A lysine, flanked by glycines in a loop, is the landmark of this site on an HNH endonuclease from Janthinobacterium. The binder is a nanobody.

Target sequence: MKNDASTRQPASQAPARLSKGDFVTALRKQLQDEGKAGKSSVDVRAATLHTDVGVYPARGHSMPTCCTVMYEEMQPGDEILLTPSGGKGPTLLVRYKLPR

Starting nanobody: QVQLVESGGGLVQAGGSLRLSCAASGFISNITMTAWYRQAPGKQRELVAAIFSNGITIYADFVKGRFTISRGNAKNTVYLQMNSLSVEDTAVYYCATSAFTDDGDEIDYWGQGTQVTVSS

All structures and outcomes here are computed, not measured. Numbering runs sequentially along each chain, not by an antibody scheme.

At the start, the target's Lys88 meets the binder's Met33 and Glu106. The binder's CDR2 loop covers target Tyr71 and Met74, while CDR3 reaches Lys20, Thr65 and Thr68. Each candidate is made from, and compared with, the incumbent, the best design so far. Its swaps carry forward only if it improves on that design.

## Candidate 1

Which direction does binding move with p.Thr32Asn?

Prediction: Downward. In CDR1, both threonine and asparagine rest against target Thr68 and Glu72. The partners are unchanged, so contacts alone do not explain the decline.

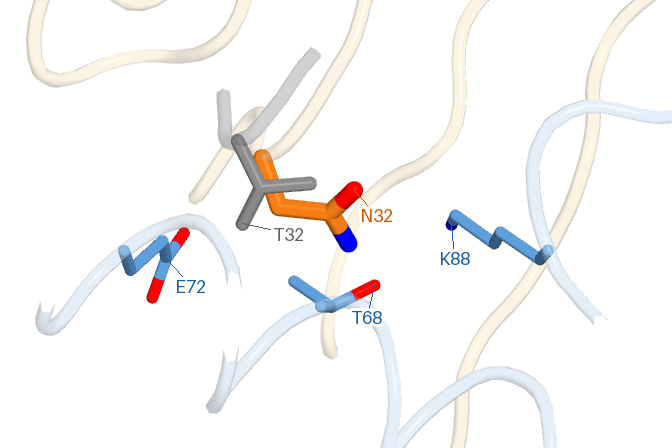
The p.Thr32Asn swap, old side chain gray and new orange, with target Thr68, Glu72 and Lys88 in blue. Only one of the repeated predictions is pictured each time, with dashes for its possible hydrogen bonds; the text counts only contacts that most of the models share.

## Candidate 2

If p.Thr32Asn/p.Ile56Trp/p.Glu106Ile were made, would binding suffer?

Prediction: Yes, severely, and the binder cannot be placed reliably. Isoleucine cannot reproduce Glu106's salt bridge to target Lys88 or side-chain hydrogen bonding to Thr68. That is a plausible cost, but the other swaps also alter interface residues.

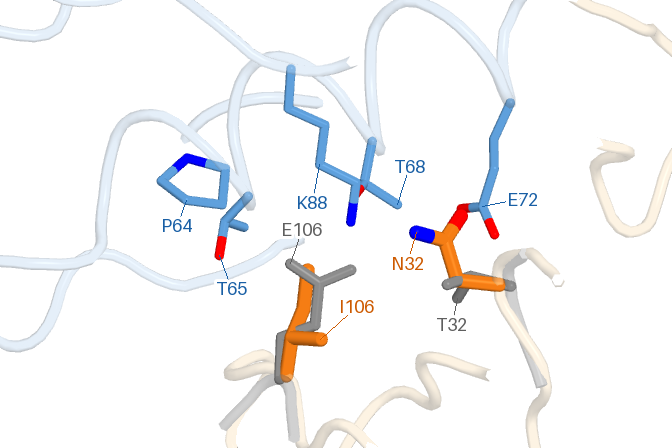
The p.Thr32Asn/p.Glu106Ile swaps, laid onto the earlier pose, near target Thr65, Thr68, Glu72 and Lys88.

## Candidate 3

Plainly, does p.Ile56Pro/p.Asp103Gly help or harm binding?

Prediction: It harms greatly, leaving no dependable pose. Binder Ile56 lies against target Met74, whereas Asp103 has no lasting partner. Proline may distort CDR2 and glycine may loosen CDR3, but their effects cannot be separated.

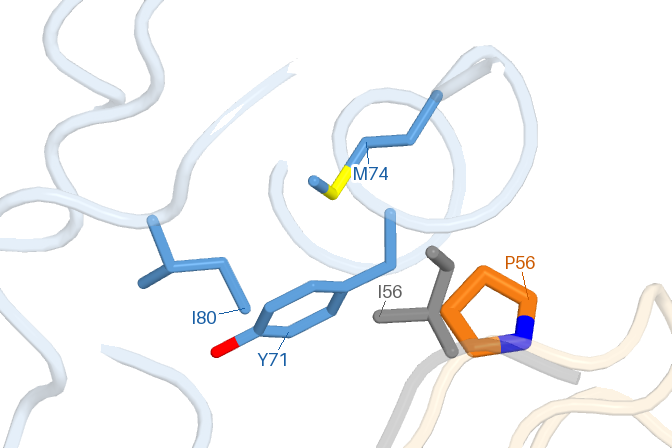
The p.Ile56Pro swap beside target Tyr71, Met74 and Ile80.

## Candidate 4

Which way does binding move with p.Asp103Arg?

Prediction: It stays about flat, and the incumbent remains. Neither side chain holds a target contact, which may be why CDR3 tolerates this charge reversal. Elsewhere, binder Ser53 gains a hydrogen bond to target Glu72 without evident benefit.

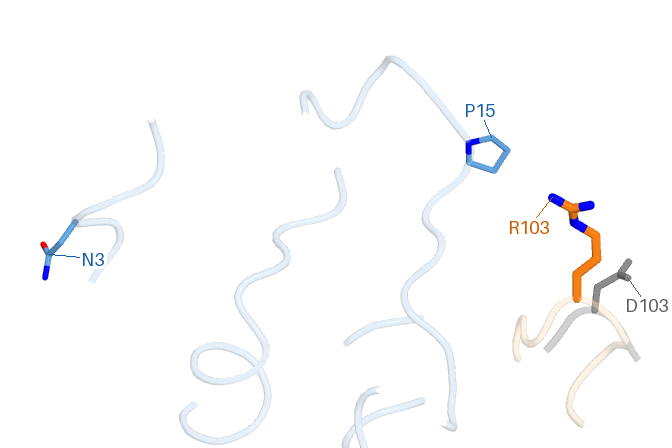
The p.Asp103Arg swap with target Asn3 and Pro15.

## Candidate 5

Would binding suffer with p.Thr32Leu/p.Ile58Lys/p.Asp105Glu?

Prediction: Yes, badly, and no trustworthy complex emerges. The binder's original Thr32 meets target Thr68 and Glu72, its Ile58 meets Tyr71, and its Asp105 grazes Arg17. Putting lysine's charge into a nonpolar contact is one suspect among the three swaps.

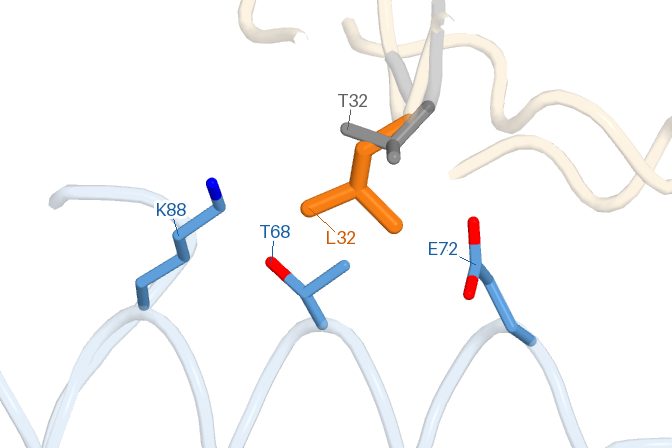
The p.Thr32Leu swap, laid onto the earlier pose, near target Thr68, Glu72 and Lys88.

## Candidate 6

Does p.Ile56Ala help or harm binding?

Prediction: It harms greatly, and the binder's placement becomes uncertain. Alanine's lone methyl group is probably too short to replace isoleucine's hydrophobic contact with target Met74.

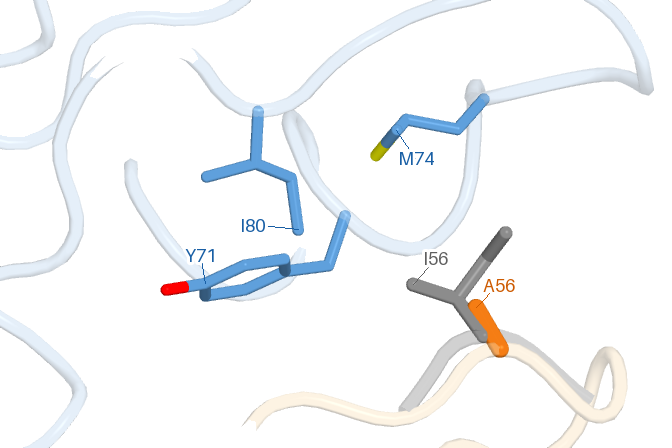
The p.Ile56Ala swap, laid onto the earlier pose, beside target Tyr71, Met74 and Ile80.

## Candidate 7

Where does binding go with p.Ile56Trp/p.Thr57Tyr/p.Asp103Asn?

Prediction: Downward. Tryptophan keeps the contact with target Met74 and reaches Gln75, while binder positions 57 and 103 remain without steady partners. Binder Glu106 even gains a hydrogen bond to target Thr65's backbone. These contacts do not explain the loss, though the added bulk may fit CDR2 poorly.

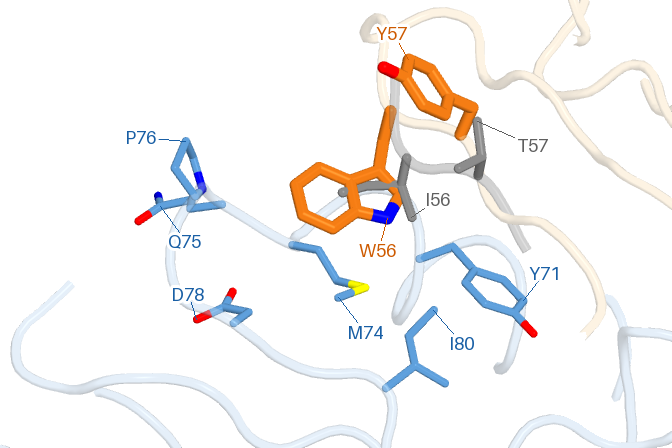
The p.Ile56Trp/p.Thr57Tyr swaps near target Tyr71, Met74, Gln75 and Ile80.

## Candidate 8

If p.Ile58Ser were made, would binding suffer?

Prediction: Yes, heavily, with no reliable pose remaining. Binder Ile58 leans on target Tyr71, and small, polar serine probably offers that aromatic residue too little nonpolar surface.

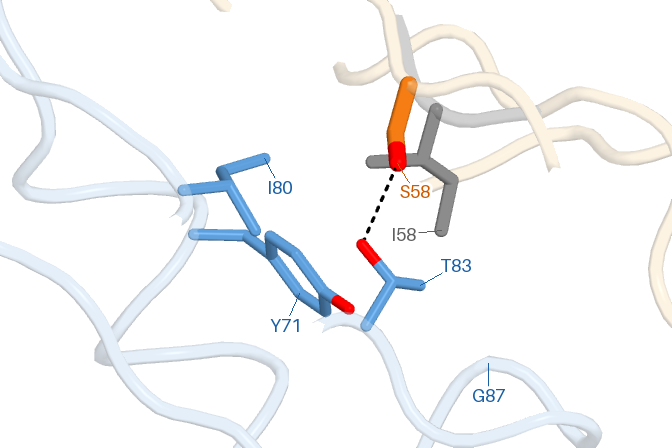
The p.Ile58Ser swap among target Tyr71, Ile80, Thr83 and Gly87.

## Candidate 9

Put plainly, does p.Ser98Asp/p.Asp103His help or harm binding?

Prediction: It harms. Binder Ser98 only brushes target Lys88, whereas aspartate forms a salt bridge with it; binder position 103 stays unengaged. The bridge may not repay the cost of stripping water from another charge, although histidine could also be responsible.

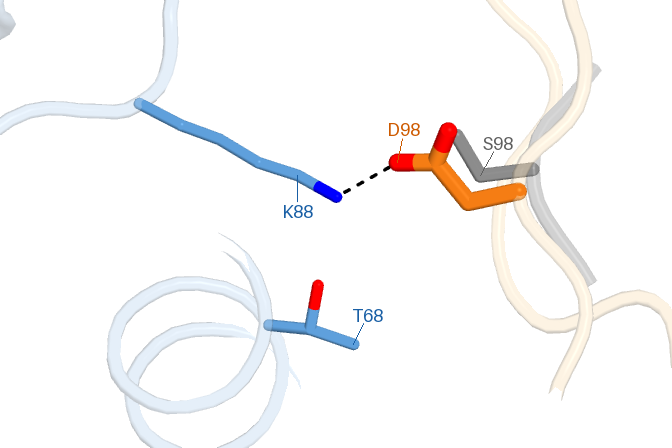
The p.Ser98Asp swap beside target Thr68 and Lys88.

## Candidate 10

Which direction does binding move with p.Asp105Tyr?

Prediction: Upward, making this the incumbent. Aspartate only skims target Arg17, but tyrosine settles against Arg17 and Ser19, suggesting that a broad ring suits this loop better than a short acid. Binder Gly104 also gains a backbone-to-backbone hydrogen bond with target Lys20, and binder Ser53 bonds to target Glu72.

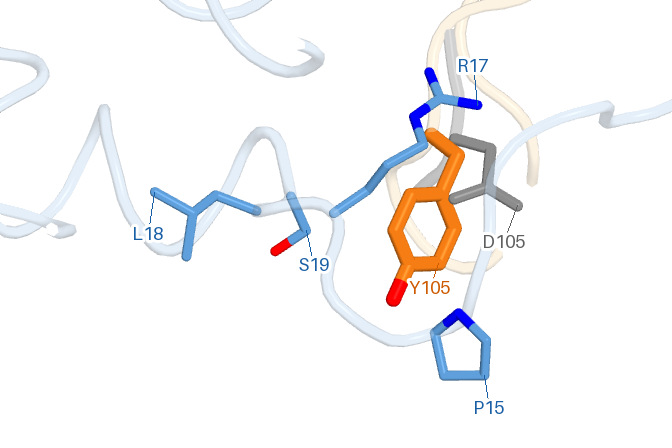
The p.Asp105Tyr swap, with the old binder laid onto the new pose, near target Arg17, Leu18 and Ser19.

## Candidate 11

Would binding suffer with p.Phe100His/p.Tyr109Glu?

Prediction: Yes. Histidine keeps phenylalanine's contacts with target Lys20 and Thr65 but loses Thr68. The binder shifts, its Gly104 losing the bond to Lys20 and its Tyr105 leaving Ser19. A smaller, more polar ring may seat CDR3 less well, though binder position 109, without steady contact in either form, could act indirectly.

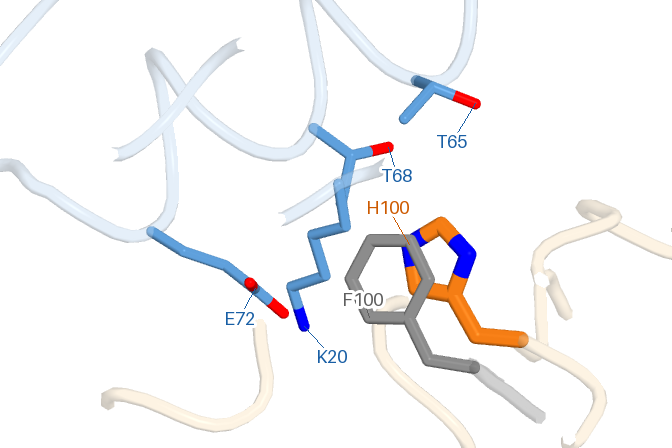
The p.Phe100His swap among target Lys20, Thr65, Thr68 and Glu72.

## Candidate 12

Does p.Glu106Pro help binding or harm it?

Prediction: It harms severely, and no convincing pose is found. Proline removes the acid that pairs with target Lys88 and hydrogen-bonds to Thr68. Its rigid ring may also bend CDR3 out of shape.

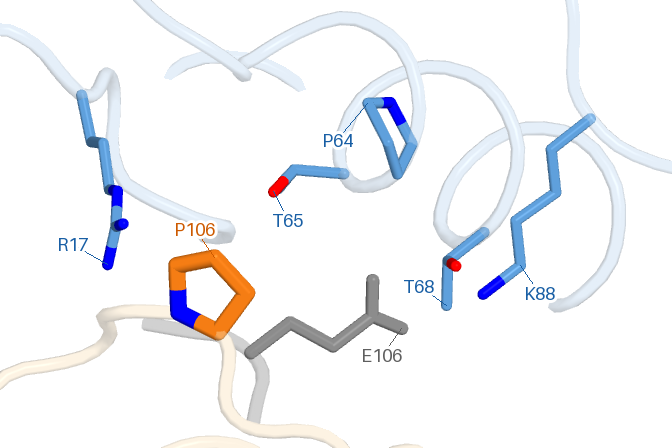
The p.Glu106Pro swap near target Arg17, Thr65, Thr68 and Lys88.

## Candidate 13

Which way does binding move with p.Ile58Lys alone?

Prediction: Sharply downward, with the binder's position unresolved. Lysine is long where serine is short, yet both fare badly, suggesting that the contact with target Tyr71 calls for a hydrophobic side chain.

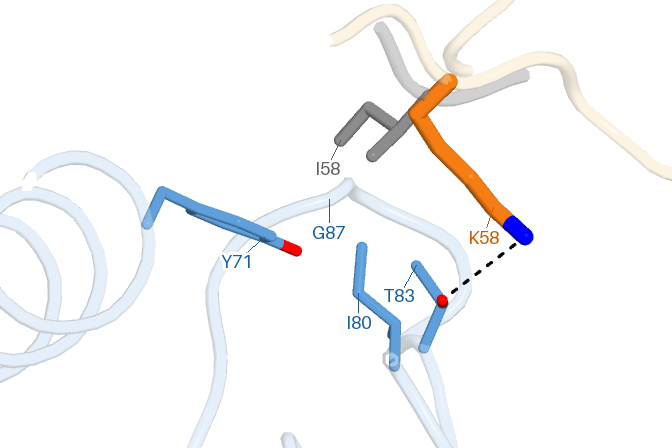
The p.Ile58Lys swap among target Tyr71, Ile80, Thr83 and Gly87.

## Candidate 14

If p.Thr32Ser/p.Thr101Asp were made, would binding suffer?

Prediction: No, it improves, and both swaps join the incumbent. Serine touches target Thr68 and Glu72 more lightly than threonine, while binder position 101 has no stable contact before or after. Binder Glu106 gains hydrogen bonds to target Thr65's backbone and side chain. Either swap might help CDR3 settle.

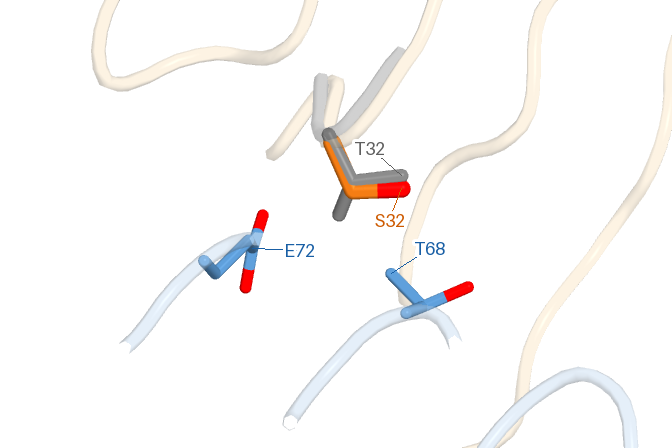
The p.Thr32Ser swap beside target Thr68 and Glu72.

## Candidate 15

Plainly, does p.Tyr105Arg help or harm binding?

Prediction: It harms. Tyrosine now spans target Arg17, Leu18 and Ser19, whereas arginine retains only Arg17, and binder Glu106 loses its bond to target Thr65's side chain. Reduced coverage and neighbouring positive charges are both plausible causes.

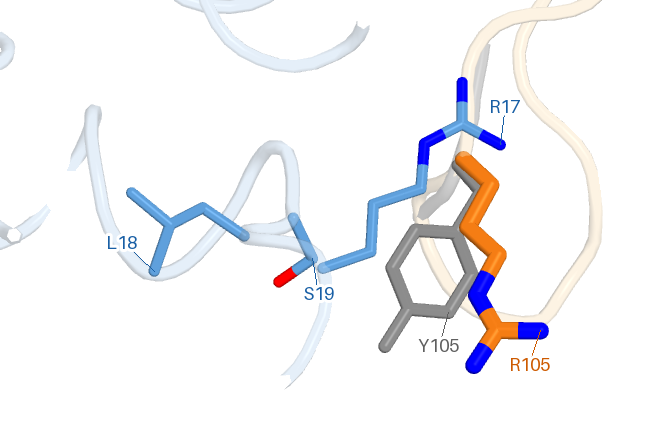
The p.Tyr105Arg swap along target Arg17, Leu18 and Ser19.

## Candidate 16

Where does binding go with p.Ile28Thr?

Prediction: Upward, so the swap enters the incumbent. This CDR1 position becomes smaller and more polar, but neither residue consistently meets the target, and contacts leave the gain unexplained.

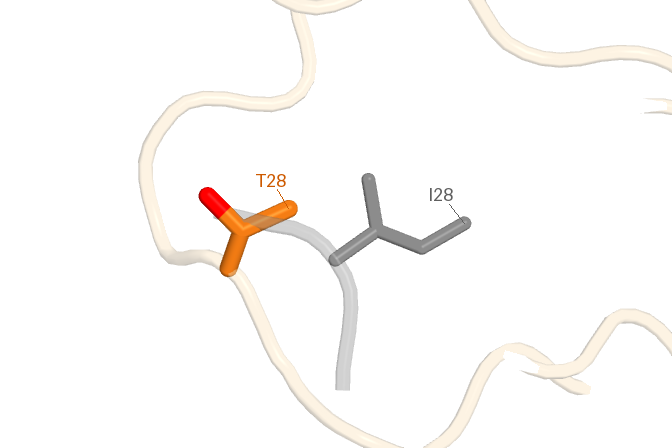
The p.Ile28Thr swap, with no target residue close enough to draw.

## Candidate 17

Would binding suffer with p.Met33Gln?

Prediction: Yes. In CDR1, methionine lies against target Lys88, while glutamine hydrogen-bonds to it instead. Lysine has a hydrocarbon stem as well as a charged tip, and covering that stem may be worth more than a bond that competes with water.

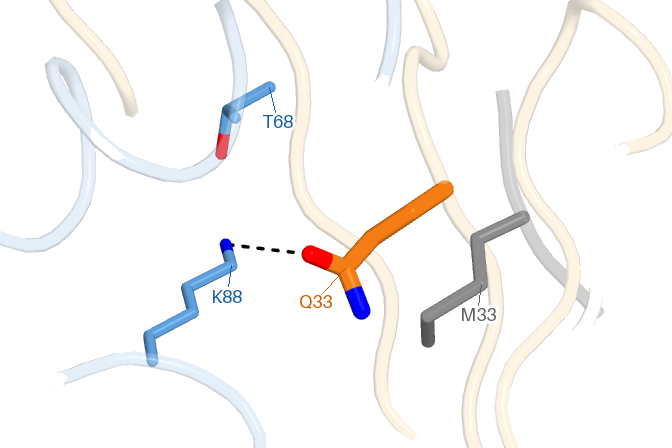
The p.Met33Gln swap beside target Thr68 and Lys88.

## Candidate 18

Does p.Thr34Met/p.Ile56Val/p.Asp103Arg help or harm binding?

Prediction: It helps, and all three swaps pass into the incumbent. Valine, branched and hydrophobic like isoleucine, preserves the contact with target Met74. Binder position 34 still has no steady partner, and 103 still only grazes target Ser19. The contacts do not reveal which swap matters.

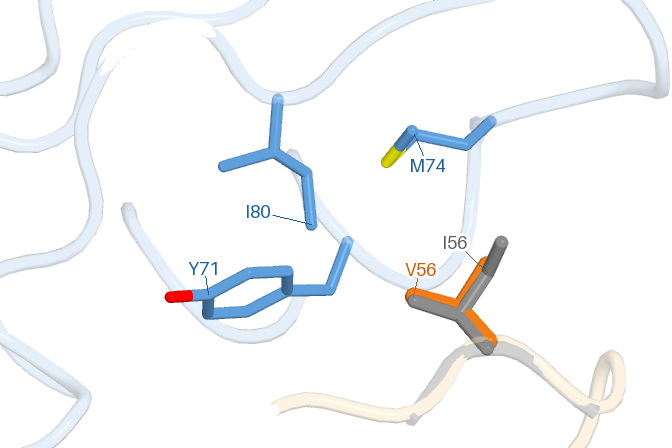
The p.Ile56Val swap beside target Tyr71, Met74 and Ile80.

## Candidate 19

Which direction does binding move with p.Val56Tyr/p.Thr57Trp?

Prediction: Downward. Tyrosine keeps target Met74, adds contact with Gln75 and hydrogen-bonds to its backbone. Binder position 57 merely brushes target Ile80 either way. As in candidate 7, paired aromatics may crowd CDR2 despite their extra reach, but neither swap is tested alone.

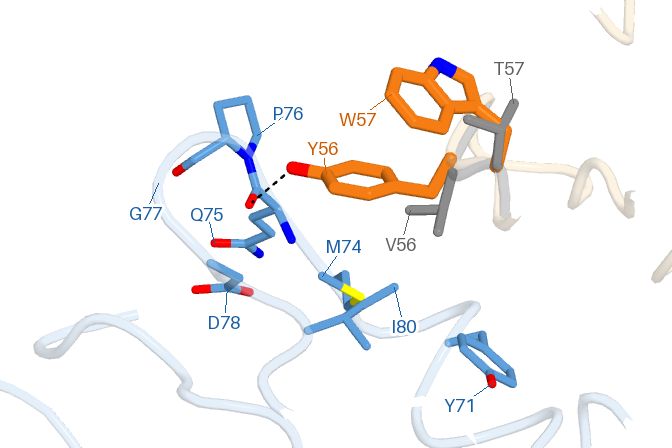
The p.Val56Tyr/p.Thr57Trp swaps near target Tyr71, Met74, Gln75 and Ile80.

## The resulting design

Candidate 18 is the overall best, with a confidently modelled interface and far better predicted binding than the start. It carries p.Ile28Thr/p.Thr32Ser/p.Thr34Met/p.Ile56Val/p.Thr101Asp/p.Asp103Arg/p.Asp105Tyr.

Final sequence: QVQLVESGGGLVQAGGSLRLSCAASGFTSNISMMAWYRQAPGKQRELVAAIFSNGVTIYADFVKGRFTISRGNAKNTVYLQMNSLSVEDTAVYYCATSAFDDRGYEIDYWGQGTQVTVSS

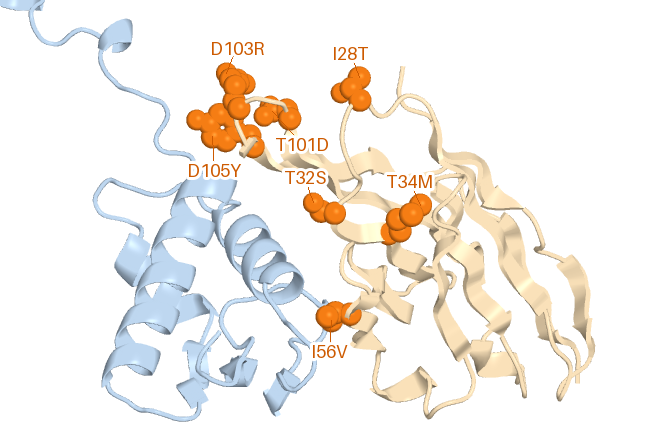
The final complex, target pale blue and binder pale orange, with side chains that differ from the start as orange spheres.

## What this target wants

In the binder's CDR2, the predictions favor branched hydrophobic side chains: valine or isoleucine at 56 against target Met74, and isoleucine at 58 against target Tyr71. Binder Phe52 also meets Tyr71, while binder Ser53 and Asn54 supply hydrogen bonds, though no swap tests these three.

Around target Lys88, they favor the binder's nonpolar Met33 and acidic Glu106, the latter also bonding to target Thr65 and Thr68. CDR3 does best with aromatics: Tyr105 along target Arg17 to Ser19 and, on less direct evidence, Phe100 against target Lys20, Thr65 and Thr68. Binder position 32 appears to suit a small hydroxyl side chain, and threonine is favored at 28 without steady contact.

The predictions argue against alanine at binder position 56, paired aromatics at 56 and 57, polar replacements at 33 or 58, arginine at 105 and proline at 106. An added hydrogen bond or salt bridge does not by itself promise better predicted binding, so the favored course is to keep the hydrophobic contacts and the existing charge pair intact.